Side-chain swaps in a minibinder against a bacterial DUF3592 domain-containing protein

The starting design is a 63-residue minibinder, two helices joined by a loop, that lies against a helical face of a bacterial DUF3592 domain-containing protein.

Target: MRLKNYIIIAVLIYGGVAGVRLGTPYIRNKIFSHEMGIQAHLMNYGTVIRARNRLLDSARGYKVPVNGDNLVVVKDEERGLIRVEAKYSMTVTVPFGLYSYTWYFHPVVLEKIPPKPQRSF

Starting design: QREYEEERAERIREMRRALYRVLRERAEFFGFFPGFGPPPAFFLRQIRDDIADFRDDVEAALQ

Modelled complex:
């Protein structure tokens, strides 16, 4: 009777820890996607190179496997569009190695470049 | 002369509004710490970098 209660508690704790581990890449992708939006907006005032470097720094800080090979940062002034795009995967394993799952992410951020005001008379 | 100064002032106001938006959005994600959000040291460095980038952009606009 008491052993059964300890087993139930252990299963609940394991399930909670496993759930947190499996969900962590989703949260990291959401945070990195938000950073992509921030840097896309800031490209209206700064440079593409600075935005790209900030995103690579952020990927290291948030432990997201984004590098120069899978990150696209483009400011297309002719189309009036900024595009920030990444494609990557993250593999997570539950405690004791009983199960592994791979998340695939393809965040894309598009930001409009405001047209320059005209002041001719 | 006055039109150039008003355009520059409006651009600087846009940059300031952009900085405020960025800092607010970063603060909204801070609540995921300690297990899911950014590490505190990294979060503070991002804020420092945002402010430094804003200062650089304003300085460039004044030239």
């Amino acid at each position: 009777m008491r052993l059964k209660n300890y087993i139930i508690i252990a299963v609940l704790i394991y399930g909670g820890v496993a759930g947190v581990r499996l969900g962590t890449p989703y949260i990291r992708n959401k945070i990195f996607s938000h950073e992509m939006g921030i840097q896309a907006h800031l490209m209206n005032y700064g440079t593409v190179i600075r935005a790209r470097n900030r995103l690579l720094d952020s990927a290291r800080g948030y432990k997201v496997p984004v590098n120069g090979d899978n990150l696209v940062v483009v400011k297309d002034e002719e189309r009036g569009l900024i595009r920030v795009e990444a494609k990557y995967s993250m593999t997570v394993t539950v405690p004791f190695g009983l199960y592994s799952y791979t998340w695939y992410f393809h965040p894309v951020v598009l930001e409009k470049i405001p047209p320059k005001p005209q002041r001719s008379f | 002369q006055r039109e150039y100064e008003e355009e520059r002032a409006e651009r600087i106001r846009e940059m300031r509004r952009a900085l405020y938006r960025v800092l607010r959005e970063r603060a909204e994600f801070f609540g995921f710490f300690p297990g899911f959000g950014p590490p505190p040291a990294f979060f503070l460095r991002q804020i420092r970098d945002d402010i430094a980038d804003f200062r650089d952009d304003v300085e460039a606009a004044l030239q």

The binder's first helix runs along target I31, H34, E35, I38, L42 and Y45, and its loop touches target I27 and Y62. Its second helix meets target S58, G61 and Y62 and turns acidic side chains toward target R50 and R54. All structures and binding effects here are computed rather than measured.

Every swap is in the binder. Each design is built on and compared with the reference, the best design so far, and its swaps carry forward only if it becomes the new reference.

Binder E14 grazes target Y45, while Q46 in the second helix hydrogen-bonds to target E35, S58 and Y62. Would E14Y/Q46Y leave binding unaffected?

Prediction: No, binding drops sharply, and no reliable pose emerges. A bulky tyrosine probably cannot reproduce the glutamine's hydrogen bonds, though neither swap is tested alone.

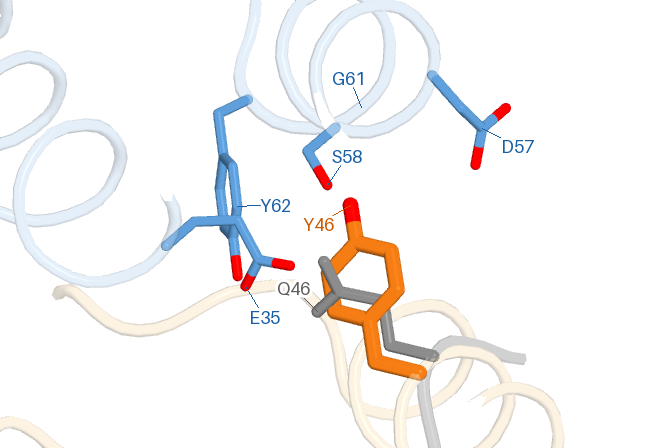
Q46Y near target E35, S58 and Y62, with the old side chain gray, the new one orange and target residues blue. In every panel, a dashed line is a polar contact in that particular model; the text counts only contacts that most of the models share.

Binder E7, early in the first helix, has no lasting target contact. Would an E7P design lose its grip?

Prediction: No, its grip stays about the same. P7 makes no contact either, while binder R21 gains a hydrogen bond to target H41. A helix-breaking proline may be tolerable this far from the main interface.

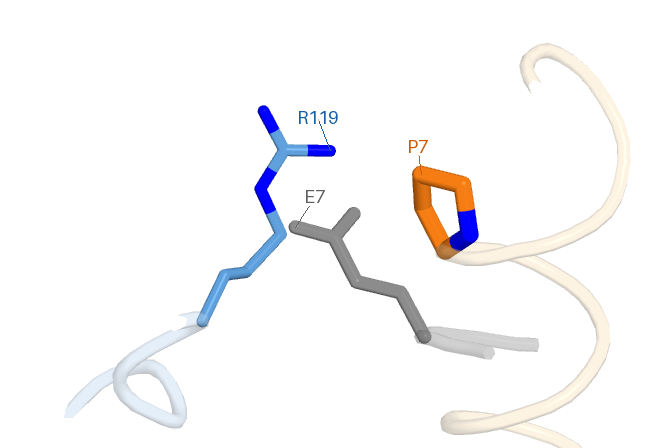
E7P with target R119.

In the binder's loop, F36 rests on target I27, while R45 in the second helix has no regular partner. Does F36S/R45E improve binding?

Prediction: No, it is roughly neutral. S36 still touches target I27, and E45 stays free. Target R54 gains a salt bridge with binder D50 but also nears the positive binder R26, and these effects may cancel.

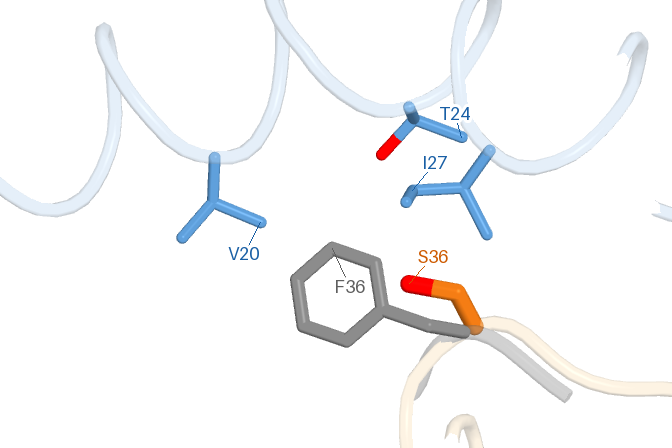
F36S with target V20, T24 and I27.

Binder F32 ends the first helix without a steady contact, whereas F42 in the second lies against target S58, G61 and Y62. Does F32V/F42S compromise binding relative to the reference?

Prediction: Yes, it does, and the binder's placement becomes uncertain. The likelier cause is F42S, since serine cannot cover the surface that a ring fills beside a glycine.

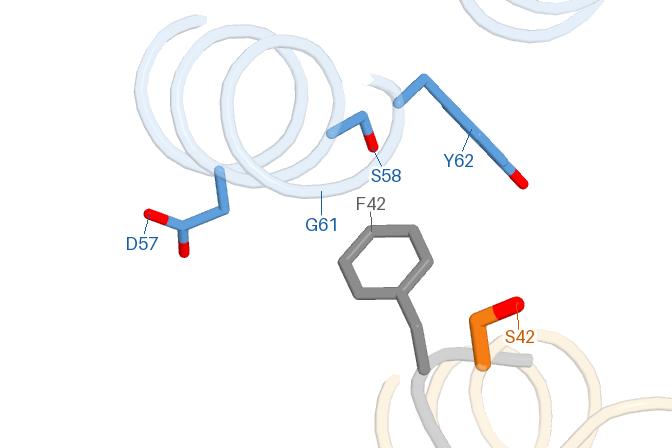
F42S with target S58, G61 and Y62.

Binder D57, late in the second helix, forms a salt bridge with target R50. Is D57L bad news for binding?

Prediction: Yes, binding suffers badly, with no dependable pose. This lone swap suggests that the acid facing target R50 matters, as leucine offers no charge to pair with it.

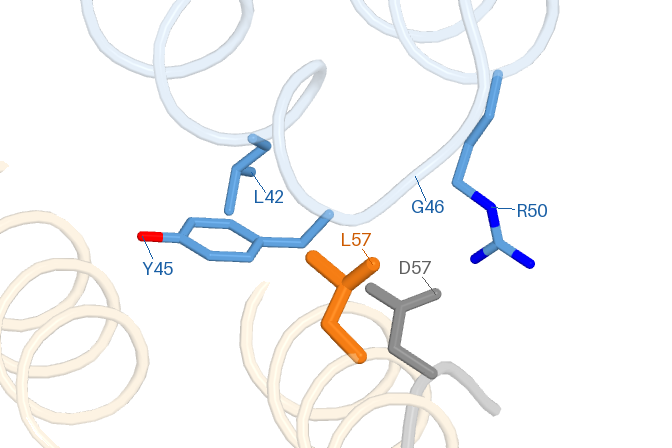
Binder D57L with target L42, Y45 and R50.

Binder E3, near the chain's start, brushes target R119, while binder E7 and R45 hold no stable contacts. Is it true that E3R/E7I/R45A would leave binding unaffected?

Prediction: Yes, essentially unaffected. None of the new side chains settles against the target, so these positions probably contribute little.

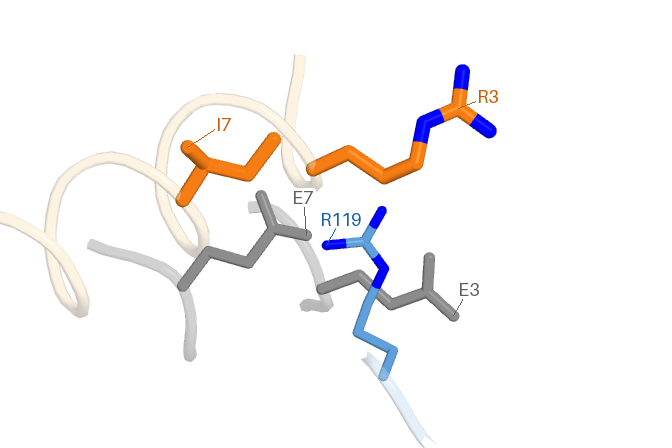
E7I and E3R with target R119.

In the first helix, binder E14 skims target Y45 and E25 leans on target H34. In the second, D53 forms salt bridges with target R50 and R54. Would E14D/E25P/D53E loosen the grip?

Prediction: Yes, greatly, leaving no trustworthy pose. A mid-helix proline could distort the binding face, and the longer glutamate could misalign the salt bridges, but their effects cannot be separated.

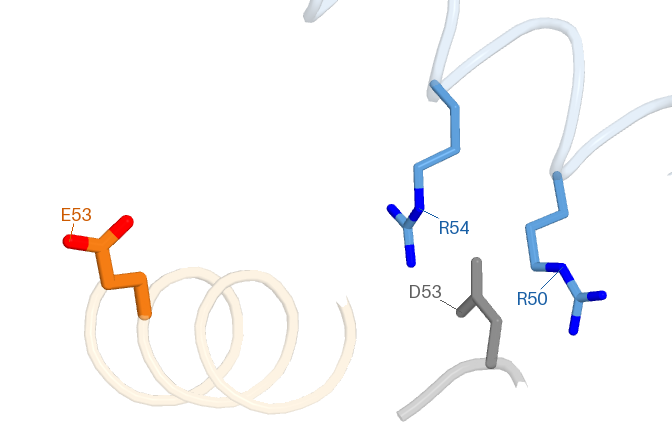
D53E laid onto the earlier pose, with target R50 and R54.

Binder R21 lightly touches target H41, and binder F36 meets target I27. R26, in the binder's first helix, pairs with target E35 and lies on target I38. Does R21N/R26A/F36W improve binding?

Prediction: No, it makes binding much worse, and the pose is unresolved. Alanine loses both the charge and the reach of R26, a plausible cause, although the other swaps may contribute.

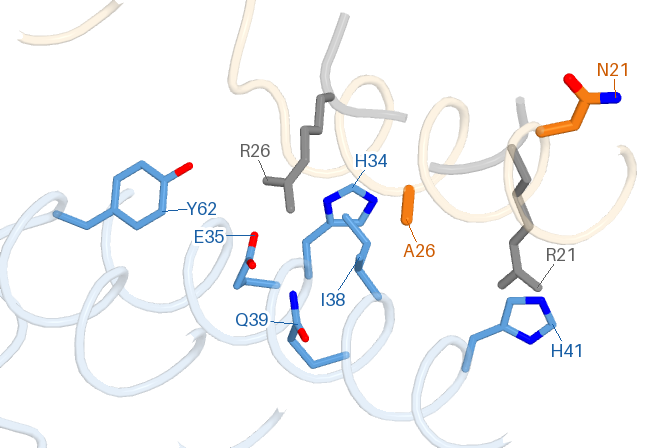
R26A and R21N laid onto the earlier pose, with target E35, I38 and H41.

Binder E7 lacks a steady partner, and binder R21 only just reaches target H41. Does E7D/R21H compromise binding?

Prediction: No, it about matches the reference. D7 forms a salt bridge with target R119 and H21 settles against target H41, but these contacts apparently add little.

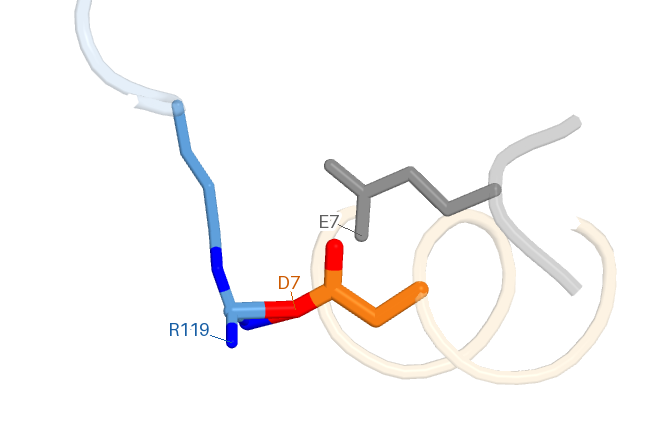
E7D with target R119.

Binder R11, in the first helix, grazes target N44 and Y45. Is R11T bad news?

Prediction: No, it is neutral news. T11 sits against target Y45. Target D57 gains a salt bridge with binder R45 but also lies near the negative binder D49, which may offset any benefit.

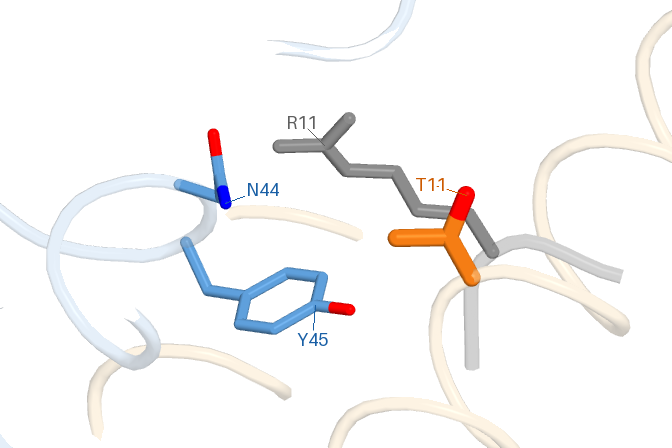
R11T with target N44 and Y45.

Binder A18, midway along the first helix, rests on target Y45, and G37 in the loop brushes target I31. Would A18S/G37T leave binding unchanged?

Prediction: No, binding rises, and this design becomes the reference. S18 keeps the contact with target Y45 and hydrogen-bonds to target H41, while T37 has no lasting contact. The small serine's hydroxyl is a likely contributor, though T37 could help by shaping the loop.

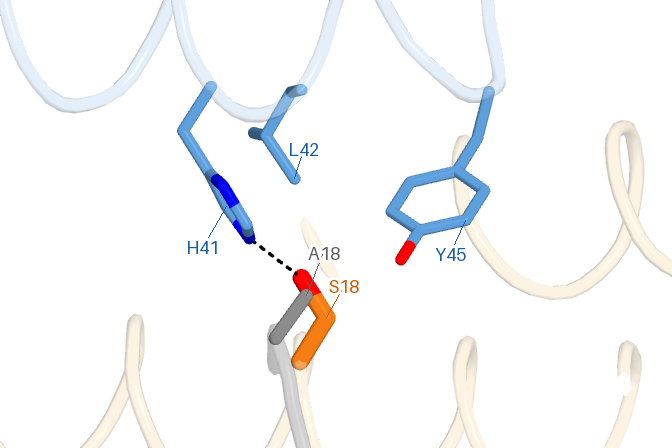
A18S with target H41, L42 and Y45.

Binder R26 pairs with target E35 and touches target I38, while binder D57 pairs with target R50 and touches target Y45. Would an R26H/D57S design lose its grip?

Prediction: Yes, its grip loosens severely, and no clear pose remains. Serine is uncharged and histidine mostly so, which probably costs both salt bridges.

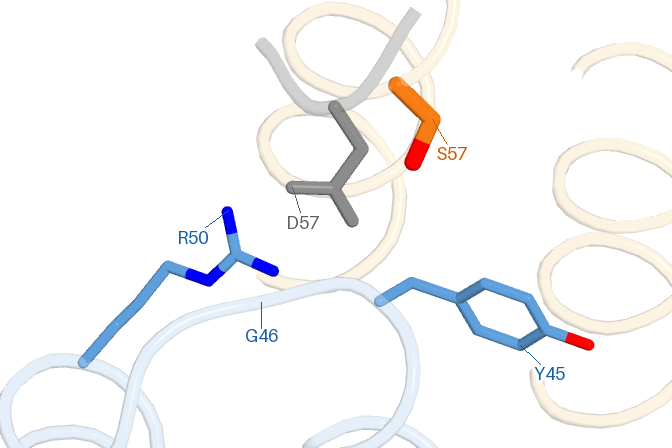
Binder D57S laid onto the earlier pose, with target Y45, G46 and R50.

Binder F29, in the first helix, covers target I31 and H34. In the second, D49 touches target R54 close to the negative target D57, and D56 skims target R50. Does F29L/D49N/D56E improve binding?

Prediction: Yes, and all three swaps enter the reference. L29 keeps target I31, N49 keeps target R54 without the like-charge neighbor effect, and E56 forms a salt bridge with target R50. Less repulsion and a longer acid may both help, but neither is isolated.

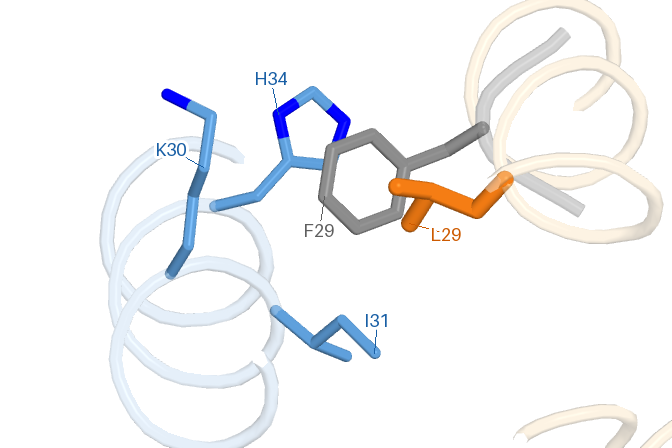
F29L with target K30, I31 and H34.

Along the binder's first helix, E7 is free, S18 hydrogen-bonds to target H41, and R26 engages target E35 and I38. Does E7L/S18V/R26F compromise binding?

Prediction: Yes, heavily, and the binder cannot be placed reliably. Position 7 tolerates other swaps, so the likelier cause is that valine and phenylalanine cannot supply the hydrogen bond and salt bridge.

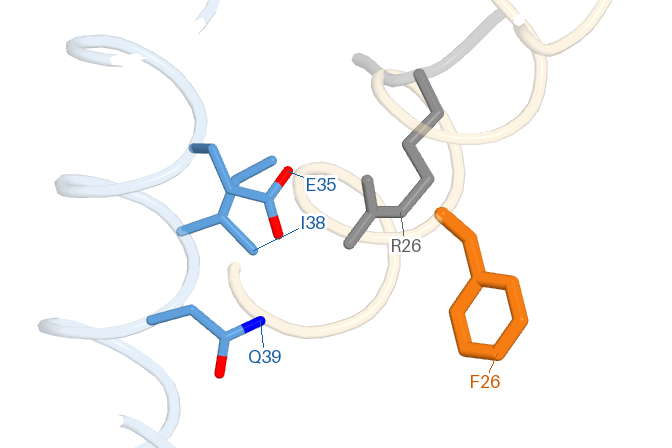
R26F laid onto the earlier pose, with target E35, I38 and Q39.

Binder E14 grazes target Y45, binder F42 covers target S58, G61 and Y62, and binder D53 bridges target R50 and R54. Is E14R/F42L/D53T bad news for binding?

Prediction: Yes, binding suffers. R14 still only grazes target Y45, and L42 loses target S58. T53 touches target Y45 and hydrogen-bonds to target R54, but the salt bridges from binder positions 53 and 57 vanish. These losses seem to outweigh new contacts from binder S18 and R21.

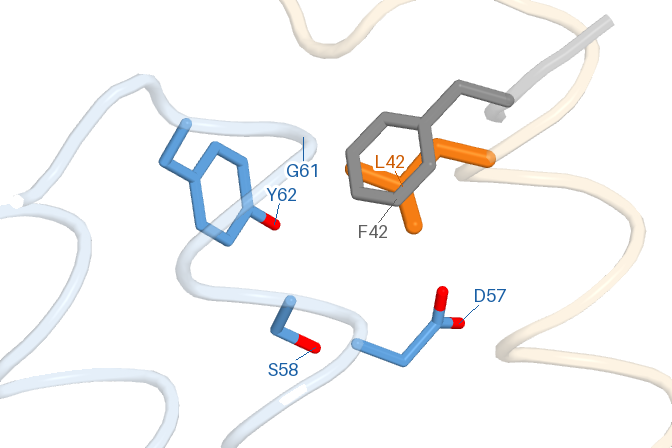
F42L with target S58, G61 and Y62.

Binder E3 brushes target R119, and binder R45 now pairs with target D57. Binder R11 hydrogen-bonds to the backbone of target N44 and leans on target Y45. Would E3F/R11M/R45Q leave binding unaffected?

Prediction: Yes, essentially. None of the replacements holds a steady contact, which suggests that these interactions are dispensable.

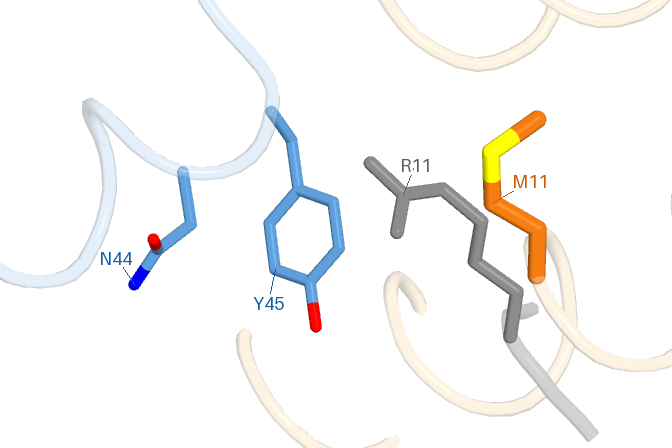
R11M with target N44 and Y45.

Binder L29 touches target I31. In the loop, F33 meets target I27, and F36 meets target T24 and I27. Would L29M/F33Y/F36Y loosen the grip?

Prediction: No, the grip tightens, making this the new reference. M29 lies on target H34, Y33 on target K30 and I31, and Y36 on target I31. Together they may fit better a turn farther along the target helix, though no single swap can take the credit.

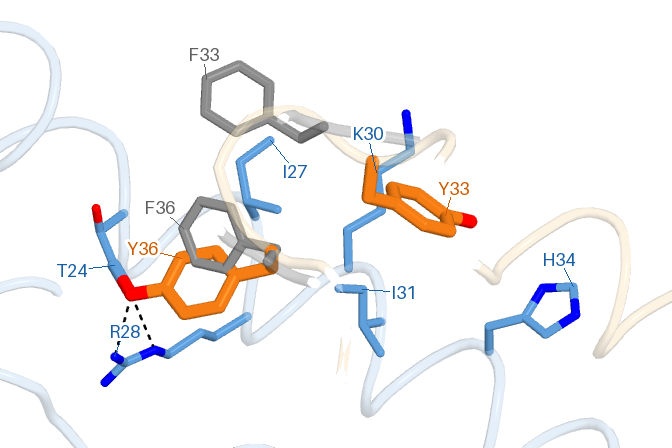
F36Y and F33Y with target I27, K30, I31 and H34.

Binder R11 still reaches the backbone of target N44 and touches target Y45. Does R11S improve binding?

Prediction: No, it is roughly neutral. The short serine loses both contacts, again implying that position 11 carries little weight.

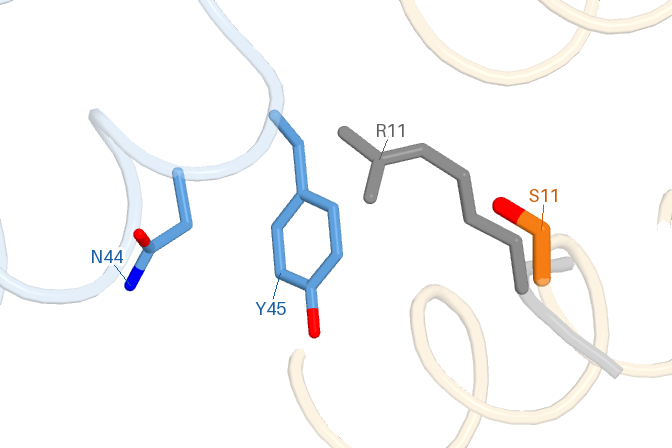
R11S with target N44 and Y45.

Binder F32, at the end of the first helix, has no lasting target contact. Does F32K compromise binding relative to the reference?

Prediction: No, it is an improvement and is kept. K32 only brushes target H34, and binder R26 regains its packing against target I38. Lysine may suit an exposed site better, but the contacts do not clearly explain the gain.

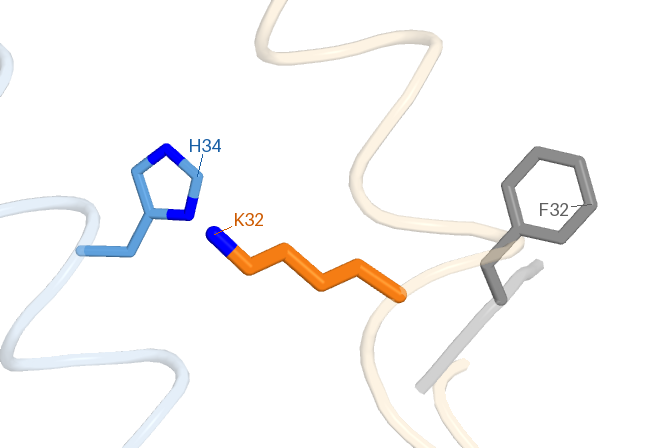
F32K with target H34, the old binder laid onto the new pose.

This last reference is the best design overall and is predicted to bind far better than the start. It carries A18S/F29M/F32K/F33Y/F36Y/G37T/D49N/D56E.

Final design: QREYEEERAERIREMRRSLYRVLRERAEMFGKYPGYTPPPAFFLRQIRNDIADFREDVEAALQ

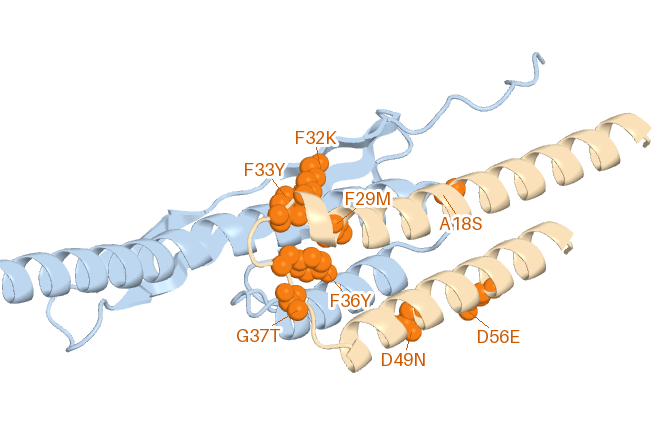
The final complex, with the target pale blue, the binder pale orange and side chains that differ from the start as orange spheres.

The predictions favor a binder that meets target R50 and R54 with acids at positions 53, 56 and 57, the evidence being clearest for binder D57. They also favor an arginine at 26 for target E35, a hydrogen-bonding glutamine at 46 for target E35, S58 and Y62, and an aromatic ring at 42 over target G61, although these lessons come from combined swaps.

The predicted gains come in groups that include a small hydroxyl at binder position 18 beside target H41, a neutral amide at 49, and methionine at 29 with tyrosines at 33 and 36 around target K30, I31 and H34. Lysine at binder position 32 is favored by itself, while positions 3, 7, 11 and 45 tolerate varied side chains. The computed results argue against removing the central salt bridges, shrinking binder F42, putting a bulky ring in place of binder Q46 or placing proline in the contacting stretch of a helix.